Interviewer: The target is toluene monooxygenase from Pseudomonadota, possibly just one domain of it: MALFPIIGRFEGDFVPHLCPVDTDDTMPVIAEKVAVHSVARRVPPNPDAQGYEVLVDGEVIAEDRTLGELNLAPLYWVDVRWKRA

The starting nanobody, numbered sequentially along its chain, is: QVQLVETGGGLVQPGGSLKLSCAASGSSVSEYAMGWYRQAPGKQRELVATMFTSGGTWSEDSVKGRFTISRDNAKNTVYLQMNSLKPEDTAVYYCNAIDTDRNLEEYWGQGTQVTVSS

Predicted complex (target, then binder):
Amino acid sequence: MALFPIIGRFEGDFVPHLCPVDTDDTMPVIAEKVAVHSVARRVPPNPDAQGYEVLVDGEVIAEDRTLGELNLAPLYWVDVRWKRA
Amino acid sequence: QVQLVETGGGLVQPGGSLKLSCAASGSSVSEYAMGWYRQAPGKQRELVATMFTSGGTWSEDSVKGRFTISRDNAKNTVYLQMNSLKPEDTAVYYCNAIDTDRNLEEYWGQGTQVTVSS
Repeated sequence: MALFPIIGRFEGDFVPHLCPVDTDDTMPVIAEKVAVHSVARRVPPNPDAQGYEVLVDGEVIAEDRTLGELNLAPLYWVDVRWKRA
Repeated sequence: QVQLVETGGGLVQPGGSLKLSCAASGSSVSEYAMGWYRQAPGKQRELVATMFTSGGTWSEDSVKGRFTISRDNAKNTVYLQMNSLKPEDTAVYYCNAIDTDRNLEEYWGQGTQVTVSS
């Protein structure tokens, strides 16, 4: 369990954020840590969404993966969006 | 805008210690993610340690347990305490500030040389 810096951006927000995350965080946990900076601020809430998904290098990452398993460099860009049907 | 000036570098023997300072002016260091980077000759600049705006920290594996980043808001200064120094720590060390709310704008100091040599 260790803090790690990523650059997170929520789809529809034009402001990316440097986000502290934990190496043990799963994708849903990371998504929440990114979304908190955007949803209900520059991005309207979506009550019909079934959660978020996390993308690295344009690829959706399976929800049970942890940050540590991705072996990212510090400050790597991580995109988050509402989960698509 | 924030201006950053590093001090505290020097020549030290292996196993020795140094404490680097990054004095900031223009804005408070508490508003930024503050970082220390280093660049050895012929190598890319690498992030060594970060202090998030919350005060939480991260450090790179090769320095974990040896280097400690800290912040003094009253002096508007960030520090890097470097213990158990090794020759591979020889580099120019740069202080960096990242504005997490304004398009990740970065501000850099001029750097301070650290040389670890017997």

Designer: Every structure and every verdict on binding here is computed, with nothing measured.

Interviewer: What happens on changing binder alanine 33 to tryptophan?

Designer: Ala33, in CDR1, rests against target Leu18. The replacement is expected to reduce affinity sharply. The mutant cannot be placed reliably on the target, probably because the indole ring needs more room than this spot offers.

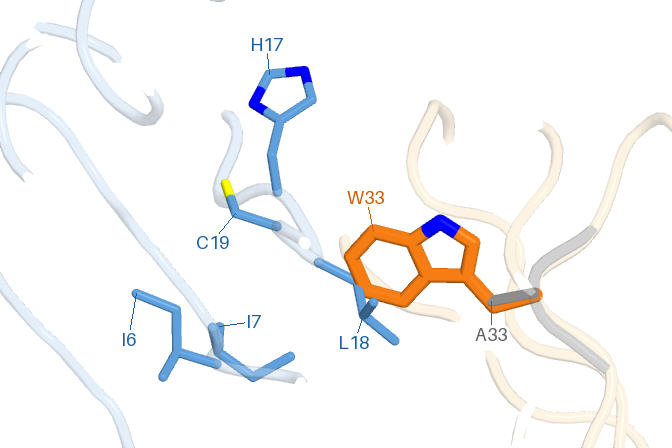
Alanine 33 to tryptophan, overlaid on the parent's pose near target His17 and Leu18, with the old side chain gray, the new one orange and target residues blue. Throughout, dashed lines are the polar contacts of just the one model drawn; some don't hold up in repeat predictions, and the text doesn't count them.

Interviewer: What about phenylalanine 52 to tyrosine, glycine 56 to asparagine and aspartate 101 to glutamate?

Designer: Phe52, in CDR2, lies against target Leu3, Pro5, Leu18 and Pro20. Gly56 grazes target Leu3, and Asp101 grazes target Val15 and His17. The predicted loss is large, and no dependable pose emerges. A hydroxyl may suit that greasy patch poorly, but the replacements cannot be separated.

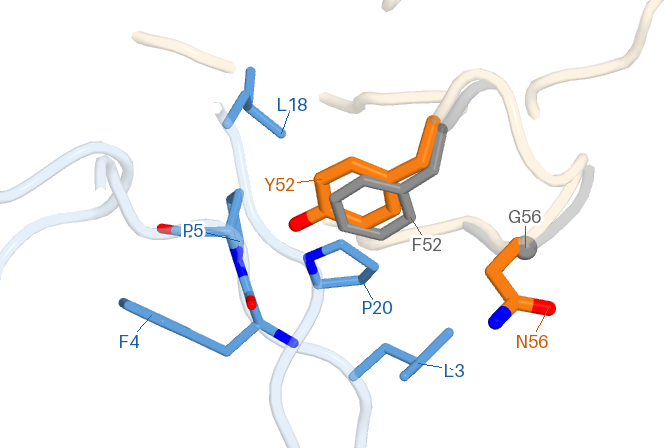
Phenylalanine 52 to tyrosine and glycine 56 to asparagine, overlaid on the parent's pose near target Leu3, Pro5 and Pro20.

Interviewer: And in CDR3, threonine 100 to proline with leucine 104 to glycine?

Designer: Thr100 touches target Leu18, while Leu104 nestles against target Ile7, Pro16, His17 and Leu18. The modelled interaction gets weaker. Pro100 only skims target His17 and Leu18, and Gly104 makes no lasting contact, so lost hydrophobic packing is a likely cause.

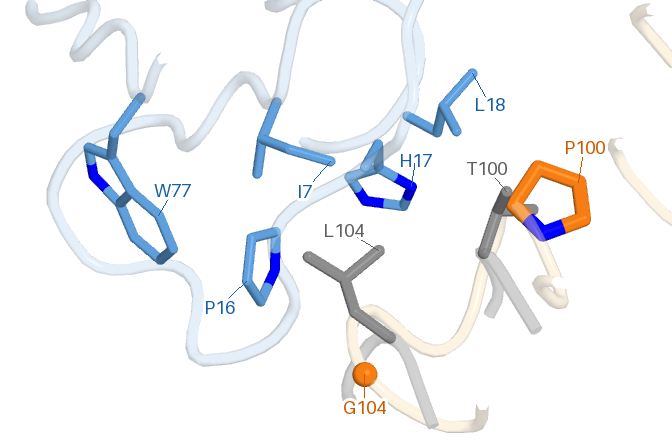
Threonine 100 to proline and leucine 104 to glycine, with target Ile7, Pro16, His17 and Leu18.

Interviewer: Suppose we change only threonine 100 to aspartate?

Designer: Starting again from threonine's contact with target Leu18, the modelled interface improves. Asp100 sits against target His17 and hydrogen-bonds to it and to the Leu18 backbone. A short carboxylate seems well matched to these polar groups. This mutant becomes the parent.

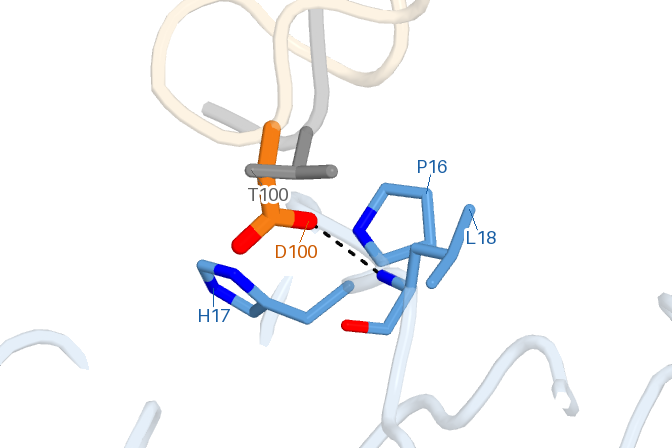
Threonine 100 to aspartate, with target Pro16, His17 and Leu18.

Interviewer: How about isoleucine 98 to serine and leucine 104 to tyrosine?

Designer: Ile98 in CDR3 leans on target Leu18, and Leu104 covers the patch around target Pro16. This is a predicted loss. Ser98 hardly reaches Leu18, and Tyr104 meets target Val15 instead. The binder appears to shift, with Asp100 giving up its hydrogen bonds to target His17 and Leu18, and new contacts elsewhere evidently do not compensate.

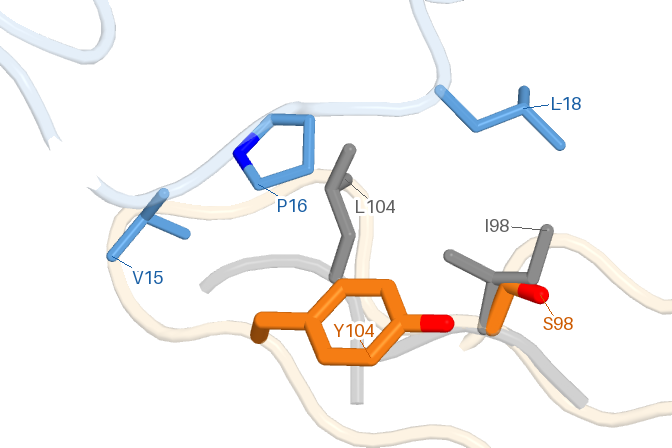
Isoleucine 98 to serine and leucine 104 to tyrosine, with the parent overlaid on the new pose near target Val15, Pro16 and Leu18.

Interviewer: What of alanine 33 to tyrosine with aspartate 100 to lysine?

Designer: Ala33 touches target Leu18, and Asp100 bonds to target His17 and the Leu18 backbone. The modelled interface deteriorates badly, leaving no trustworthy pose. Tyrosine may crowd position 33, and lysine cannot accept hydrogen bonds as a carboxylate does. Either could be responsible.

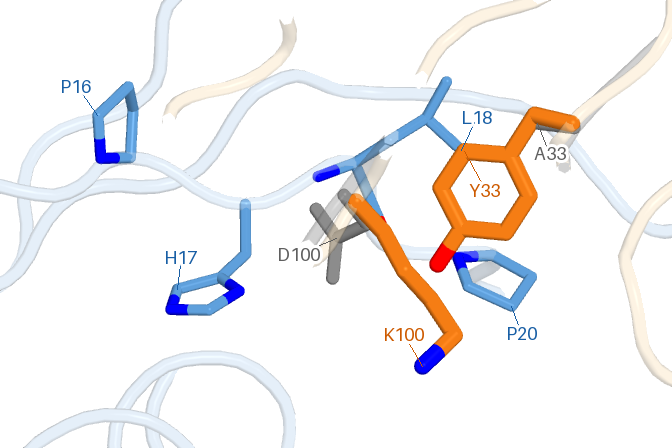
Alanine 33 to tyrosine and aspartate 100 to lysine, overlaid on the parent's pose near target His17 and Leu18.

Interviewer: Take phenylalanine 52 to tryptophan, aspartate 100 to glutamate and leucine 104 to arginine.

Designer: These positions cover, respectively, the target's Leu3–Pro20 patch, its His17 and Leu18, and its Ile7–Pro16 patch. The modelled interaction gets much weaker. Trp52 makes broad contact and bonds to the target Leu18 backbone, but Glu100 holds target His17 only through a backbone hydrogen bond, and Arg104 merely brushes target Val15. The CDR3 losses may outweigh anything tryptophan adds.

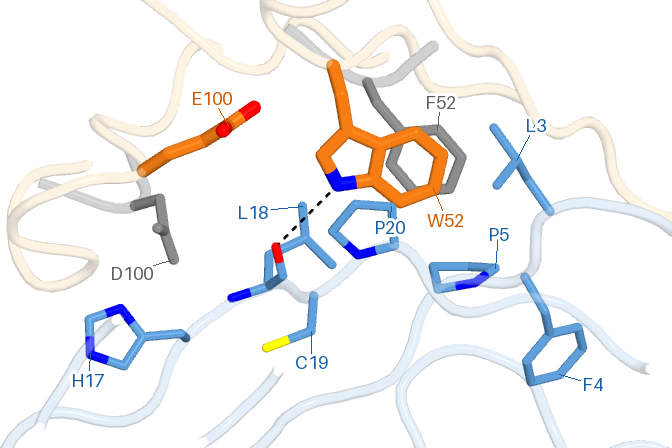
Phenylalanine 52 to tryptophan and aspartate 100 to glutamate, with target Pro5, His17, Leu18 and Pro20.

Interviewer: And alanine 33 to valine, threonine 50 to leucine and asparagine 103 to leucine?

Designer: Ala33 meets target Leu18, Thr50 in CDR2 has no consistent contact, and Asn103 in CDR3 skims target Phe14, Val15 and Pro16. The combination is expected to enhance affinity. Val33 keeps target Leu18, Leu50 reaches target Pro5, and Leu103 settles on target Val15, although binder Trp58 loses target Leu3. Extra hydrophobic burial probably explains it, and this is the new parent.

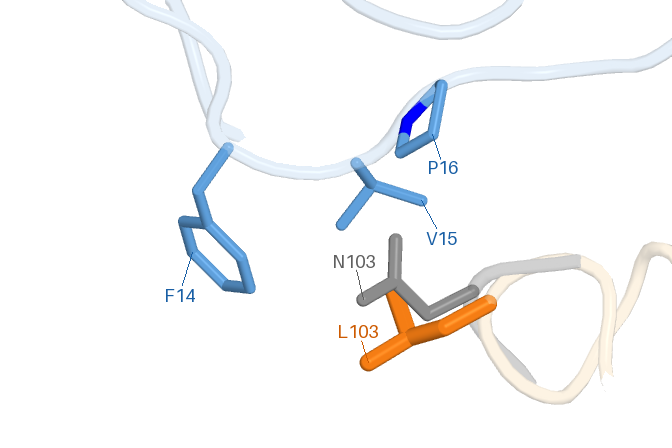
Asparagine 103 to leucine, with target Phe14, Val15 and Pro16.

Interviewer: What follows from phenylalanine 52 to methionine, leucine 103 to asparagine and glutamate 106 to glutamine?

Designer: Phe52 spans its nonpolar patch, Leu103 touches target Val15, and Glu106 has no regular partner. The modelled interaction weakens. Met52 keeps target Pro5, Leu18 and Pro20 but misses Leu3, Asn103 makes only glancing contact, and Gln106 still makes none. Thinner packing at 52 or 103 is plausibly the cost.

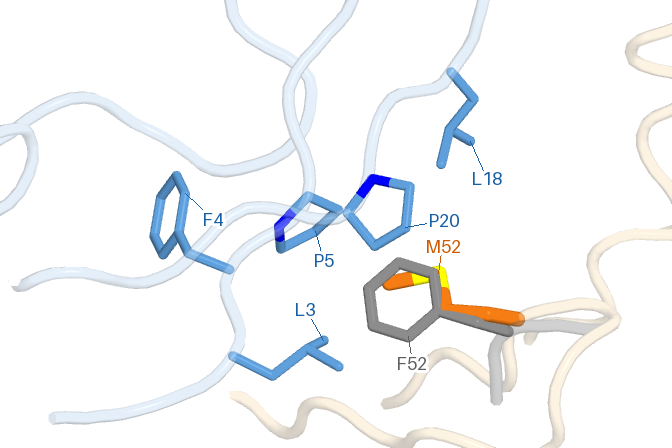
Phenylalanine 52 to methionine, with target Leu3, Pro5, Leu18 and Pro20.

Interviewer: What about threonine 53 to isoleucine and serine 54 to alanine?

Designer: Neither CDR2 residue has steady contact with the target. The result is a predicted gain, and the pair is carried forward. The new side chains do not engage the target either, and binder Leu104 loses target Leu18, so the contacts do not explain the gain.

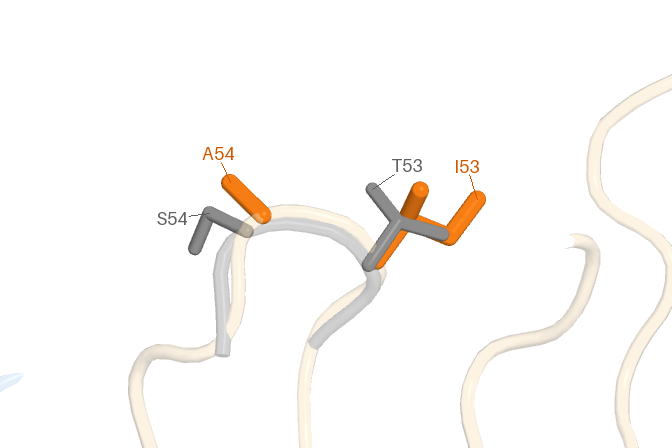
Threonine 53 to isoleucine and serine 54 to alanine, with no target residue near enough to draw.

Interviewer: And reverting valine 33 to alanine?

Designer: Val33 rests on target Leu18. Predicted affinity is about unchanged, so the parent keeps valine. Alanine only grazes Leu18, which suggests that this contact matters little and that the earlier gain owed more to Leu50, Leu103 or both.

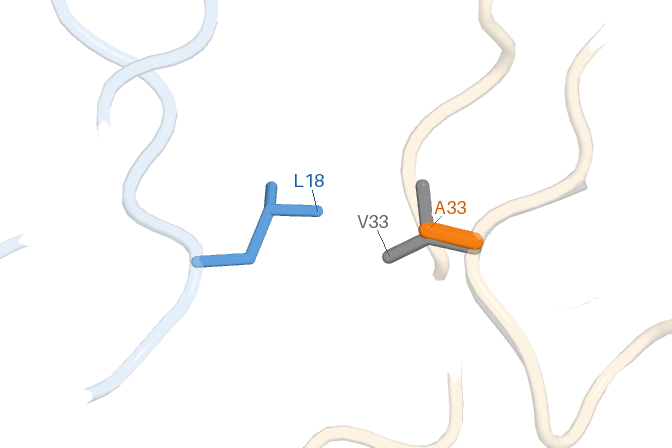
Valine 33 to alanine, with target Leu18.

Interviewer: How does glycine 56 to phenylalanine with aspartate 100 to asparagine fare?

Designer: Gly56 brushes target Leu3, and Asp100 bonds to target His17 and Leu18. A large loss is predicted. Yet Asn100 preserves those hydrogen bonds and Phe56 lies against target Leu3, while binder Trp58 trades target Phe4 for Leu3. The contacts offer little explanation; the missing charge or glycine's backbone freedom might matter.

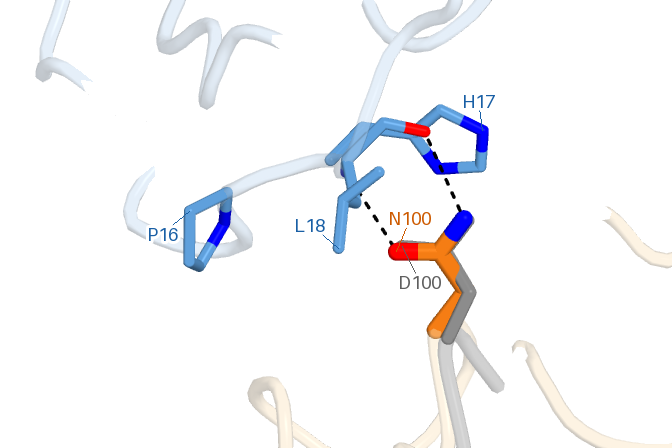
Aspartate 100 to asparagine, with target Pro16, His17 and Leu18.

Interviewer: What does leucine 104 to isoleucine do alone?

Designer: Leu104 fits against target Ile7, Pro16 and His17. This is expected to reduce affinity greatly. Ile104 makes no stable contact and Asp100 loses target His17, though binder Asp101 gains a salt bridge to target Arg41. Branching nearer the backbone may disturb CDR3, so hydrophobicity alone seems insufficient.

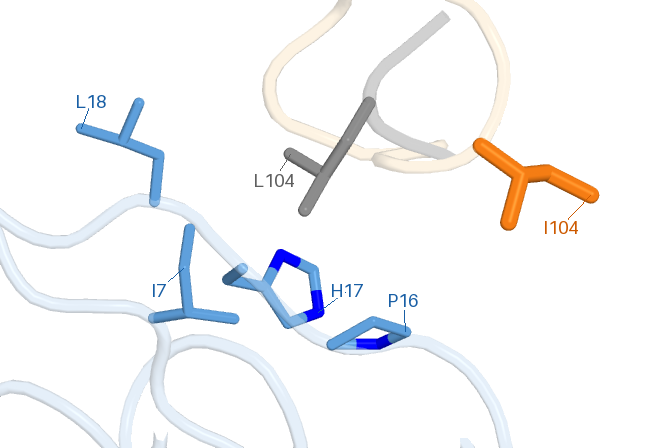
Leucine 104 to isoleucine, with target Ile7, Pro16, His17 and Leu18.

Interviewer: And phenylalanine 52 to valine with threonine 57 to valine?

Designer: Phe52 reaches from target Leu3 to Pro20, whereas Thr57 just skims Leu3. The modelled interface deteriorates severely. Val57 skims Leu3 as before, but Val52 retains only Pro20, probably being too short to cover the patch.

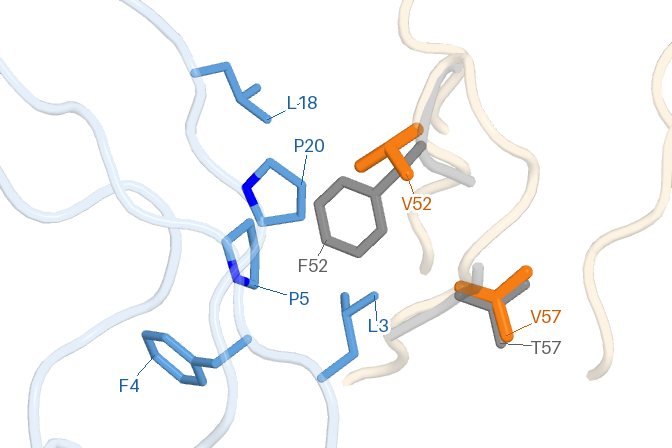
Phenylalanine 52 to valine and threonine 57 to valine, with target Leu3, Pro5, Leu18 and Pro20.

Interviewer: Consider leucine 50 to lysine, phenylalanine 52 to leucine and aspartate 100 to glutamate.

Designer: Leu50 and Phe52 share target Pro5, and Asp100 holds target His17 and Leu18. The predicted loss is steep, with no reliable pose. A charge beside Pro5, a smaller side chain at 52 and an overlong acid could each contribute.

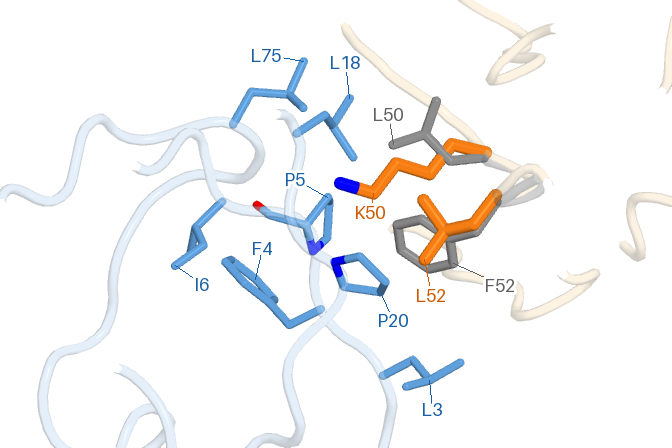
Leucine 50 to lysine and phenylalanine 52 to leucine, overlaid on the parent's pose near target Pro5, Leu18 and Pro20.

Interviewer: What about tryptophan 58 to tyrosine, leucine 103 to isoleucine and leucine 104 to phenylalanine?

Designer: Trp58 in CDR2 lies on target Phe4, Pro5 and Pro74, Leu103 on target Val15, and Leu104 on target Ile7, Pro16 and His17. The modelled interaction is about as strong, so the parent stays. Tyr58 keeps tryptophan's partners. Ile103 takes up target Ile7, and both it and Phe104 meet target Pro16 and Trp77, so the pair apparently covers the patch another way.

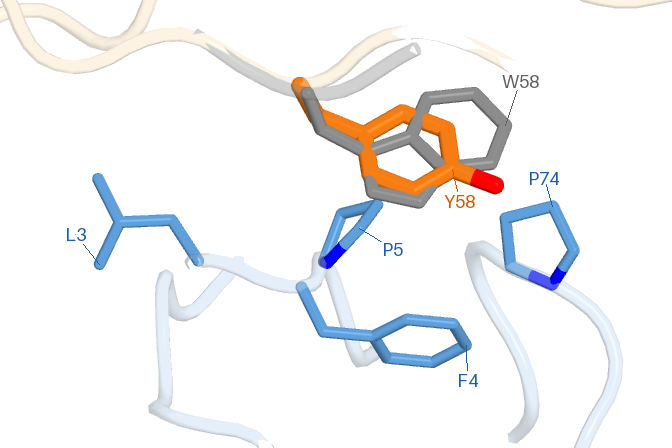
Tryptophan 58 to tyrosine, with target Phe4, Pro5 and Pro74.

Interviewer: And phenylalanine 52 to proline, leucine 103 to glutamine and leucine 104 to isoleucine?

Designer: All supply nonpolar contacts, Phe52 around target Pro5 and the leucines around target Val15 and Pro16. The modelled interaction gets far weaker, and the pose is uncertain. Ile104 was already costly alone, and the others probably remove further packing.

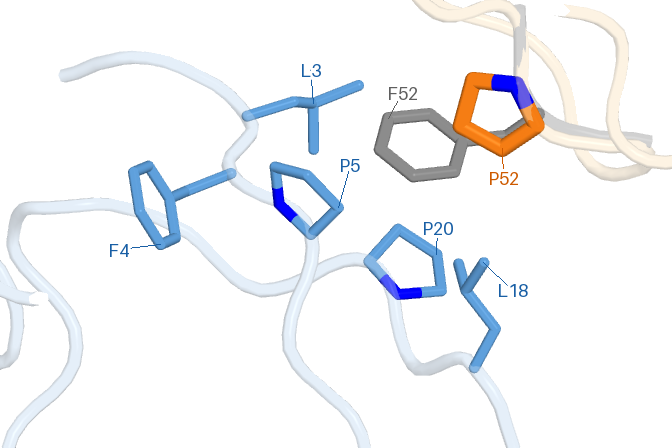
Phenylalanine 52 to proline, overlaid on the parent's pose near target Leu3, Pro5, Leu18 and Pro20.

Interviewer: What of phenylalanine 52 to asparagine by itself?

Designer: The ring's neighbours are target Leu3, Pro5, Leu18 and Pro20. Predicted affinity falls heavily, and no convincing pose forms. A small polar amide presumably cannot cover those nonpolar side chains.

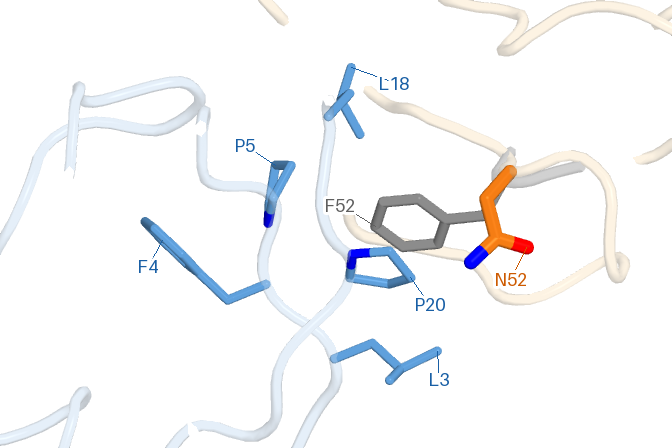
Phenylalanine 52 to asparagine, overlaid on the parent's pose near target Leu3, Pro5, Leu18 and Pro20.

Interviewer: And phenylalanine 52 to isoleucine?

Designer: The same ring contacts are at stake, and the predicted loss is large. Ile52 touches only target Pro20, and binder Trp58 picking up target Leu3 does not make up for it. The site seems to need the ring's reach and flat face as well as its greasiness.

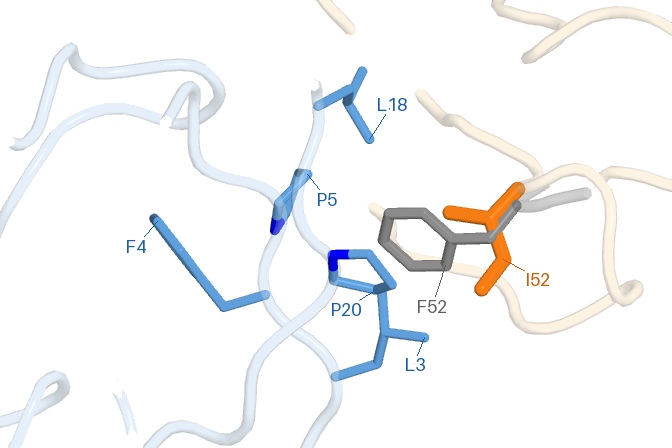
Phenylalanine 52 to isoleucine, with target Leu3, Pro5, Leu18 and Pro20.

Interviewer: Which design is best overall?

Designer: It is the parent carrying Val33, Leu50, Ile53, Ala54, Asp100 and Leu103. Its modelled interface is confident and much improved over the start: QVQLVETGGGLVQPGGSLKLSCAASGSSVSEYVMGWYRQAPGKQRELVALMFIAGGTWSEDSVKGRFTISRDNAKNTVYLQMNSLKPEDTAVYYCNAIDDDRLLEEYWGQGTQVTVSS

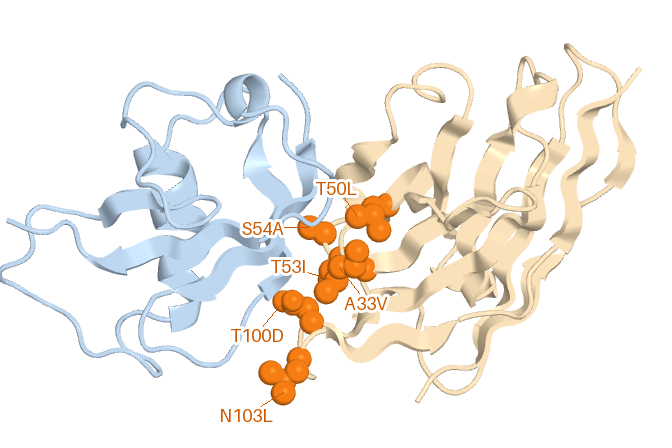
The whole final complex, with the target pale blue, the binder pale orange and side chains that differ from the start as orange spheres.

Interviewer: So what does this target want from a binder?

Designer: The predictions favor broad hydrophobic coverage with a polar anchor. Phe52 covers target Leu3, Pro5, Leu18 and Pro20, and every mutant replacing it has a weaker modelled interface. Asp100 supplies the anchor at target His17 and the Leu18 backbone. Leu104 suits target Ile7, Pro16 and His17, although phenylalanine is tolerated alongside Ile103 and Tyr58.

Around these, the models favor nonpolar side chains at 50 and 103, an aromatic ring at 58 and a small residue at 33, with framework Leu47 resting on target Pro74 and Leu75. Ile53 and Ala54 help as a pair, for unclear reasons. The predictions argue against bulky rings at 33, smaller or polar residues at 52 and isoleucine at 104. Less certainly, since other replacements came with them, they also disfavor longer or uncharged substitutes for Asp100.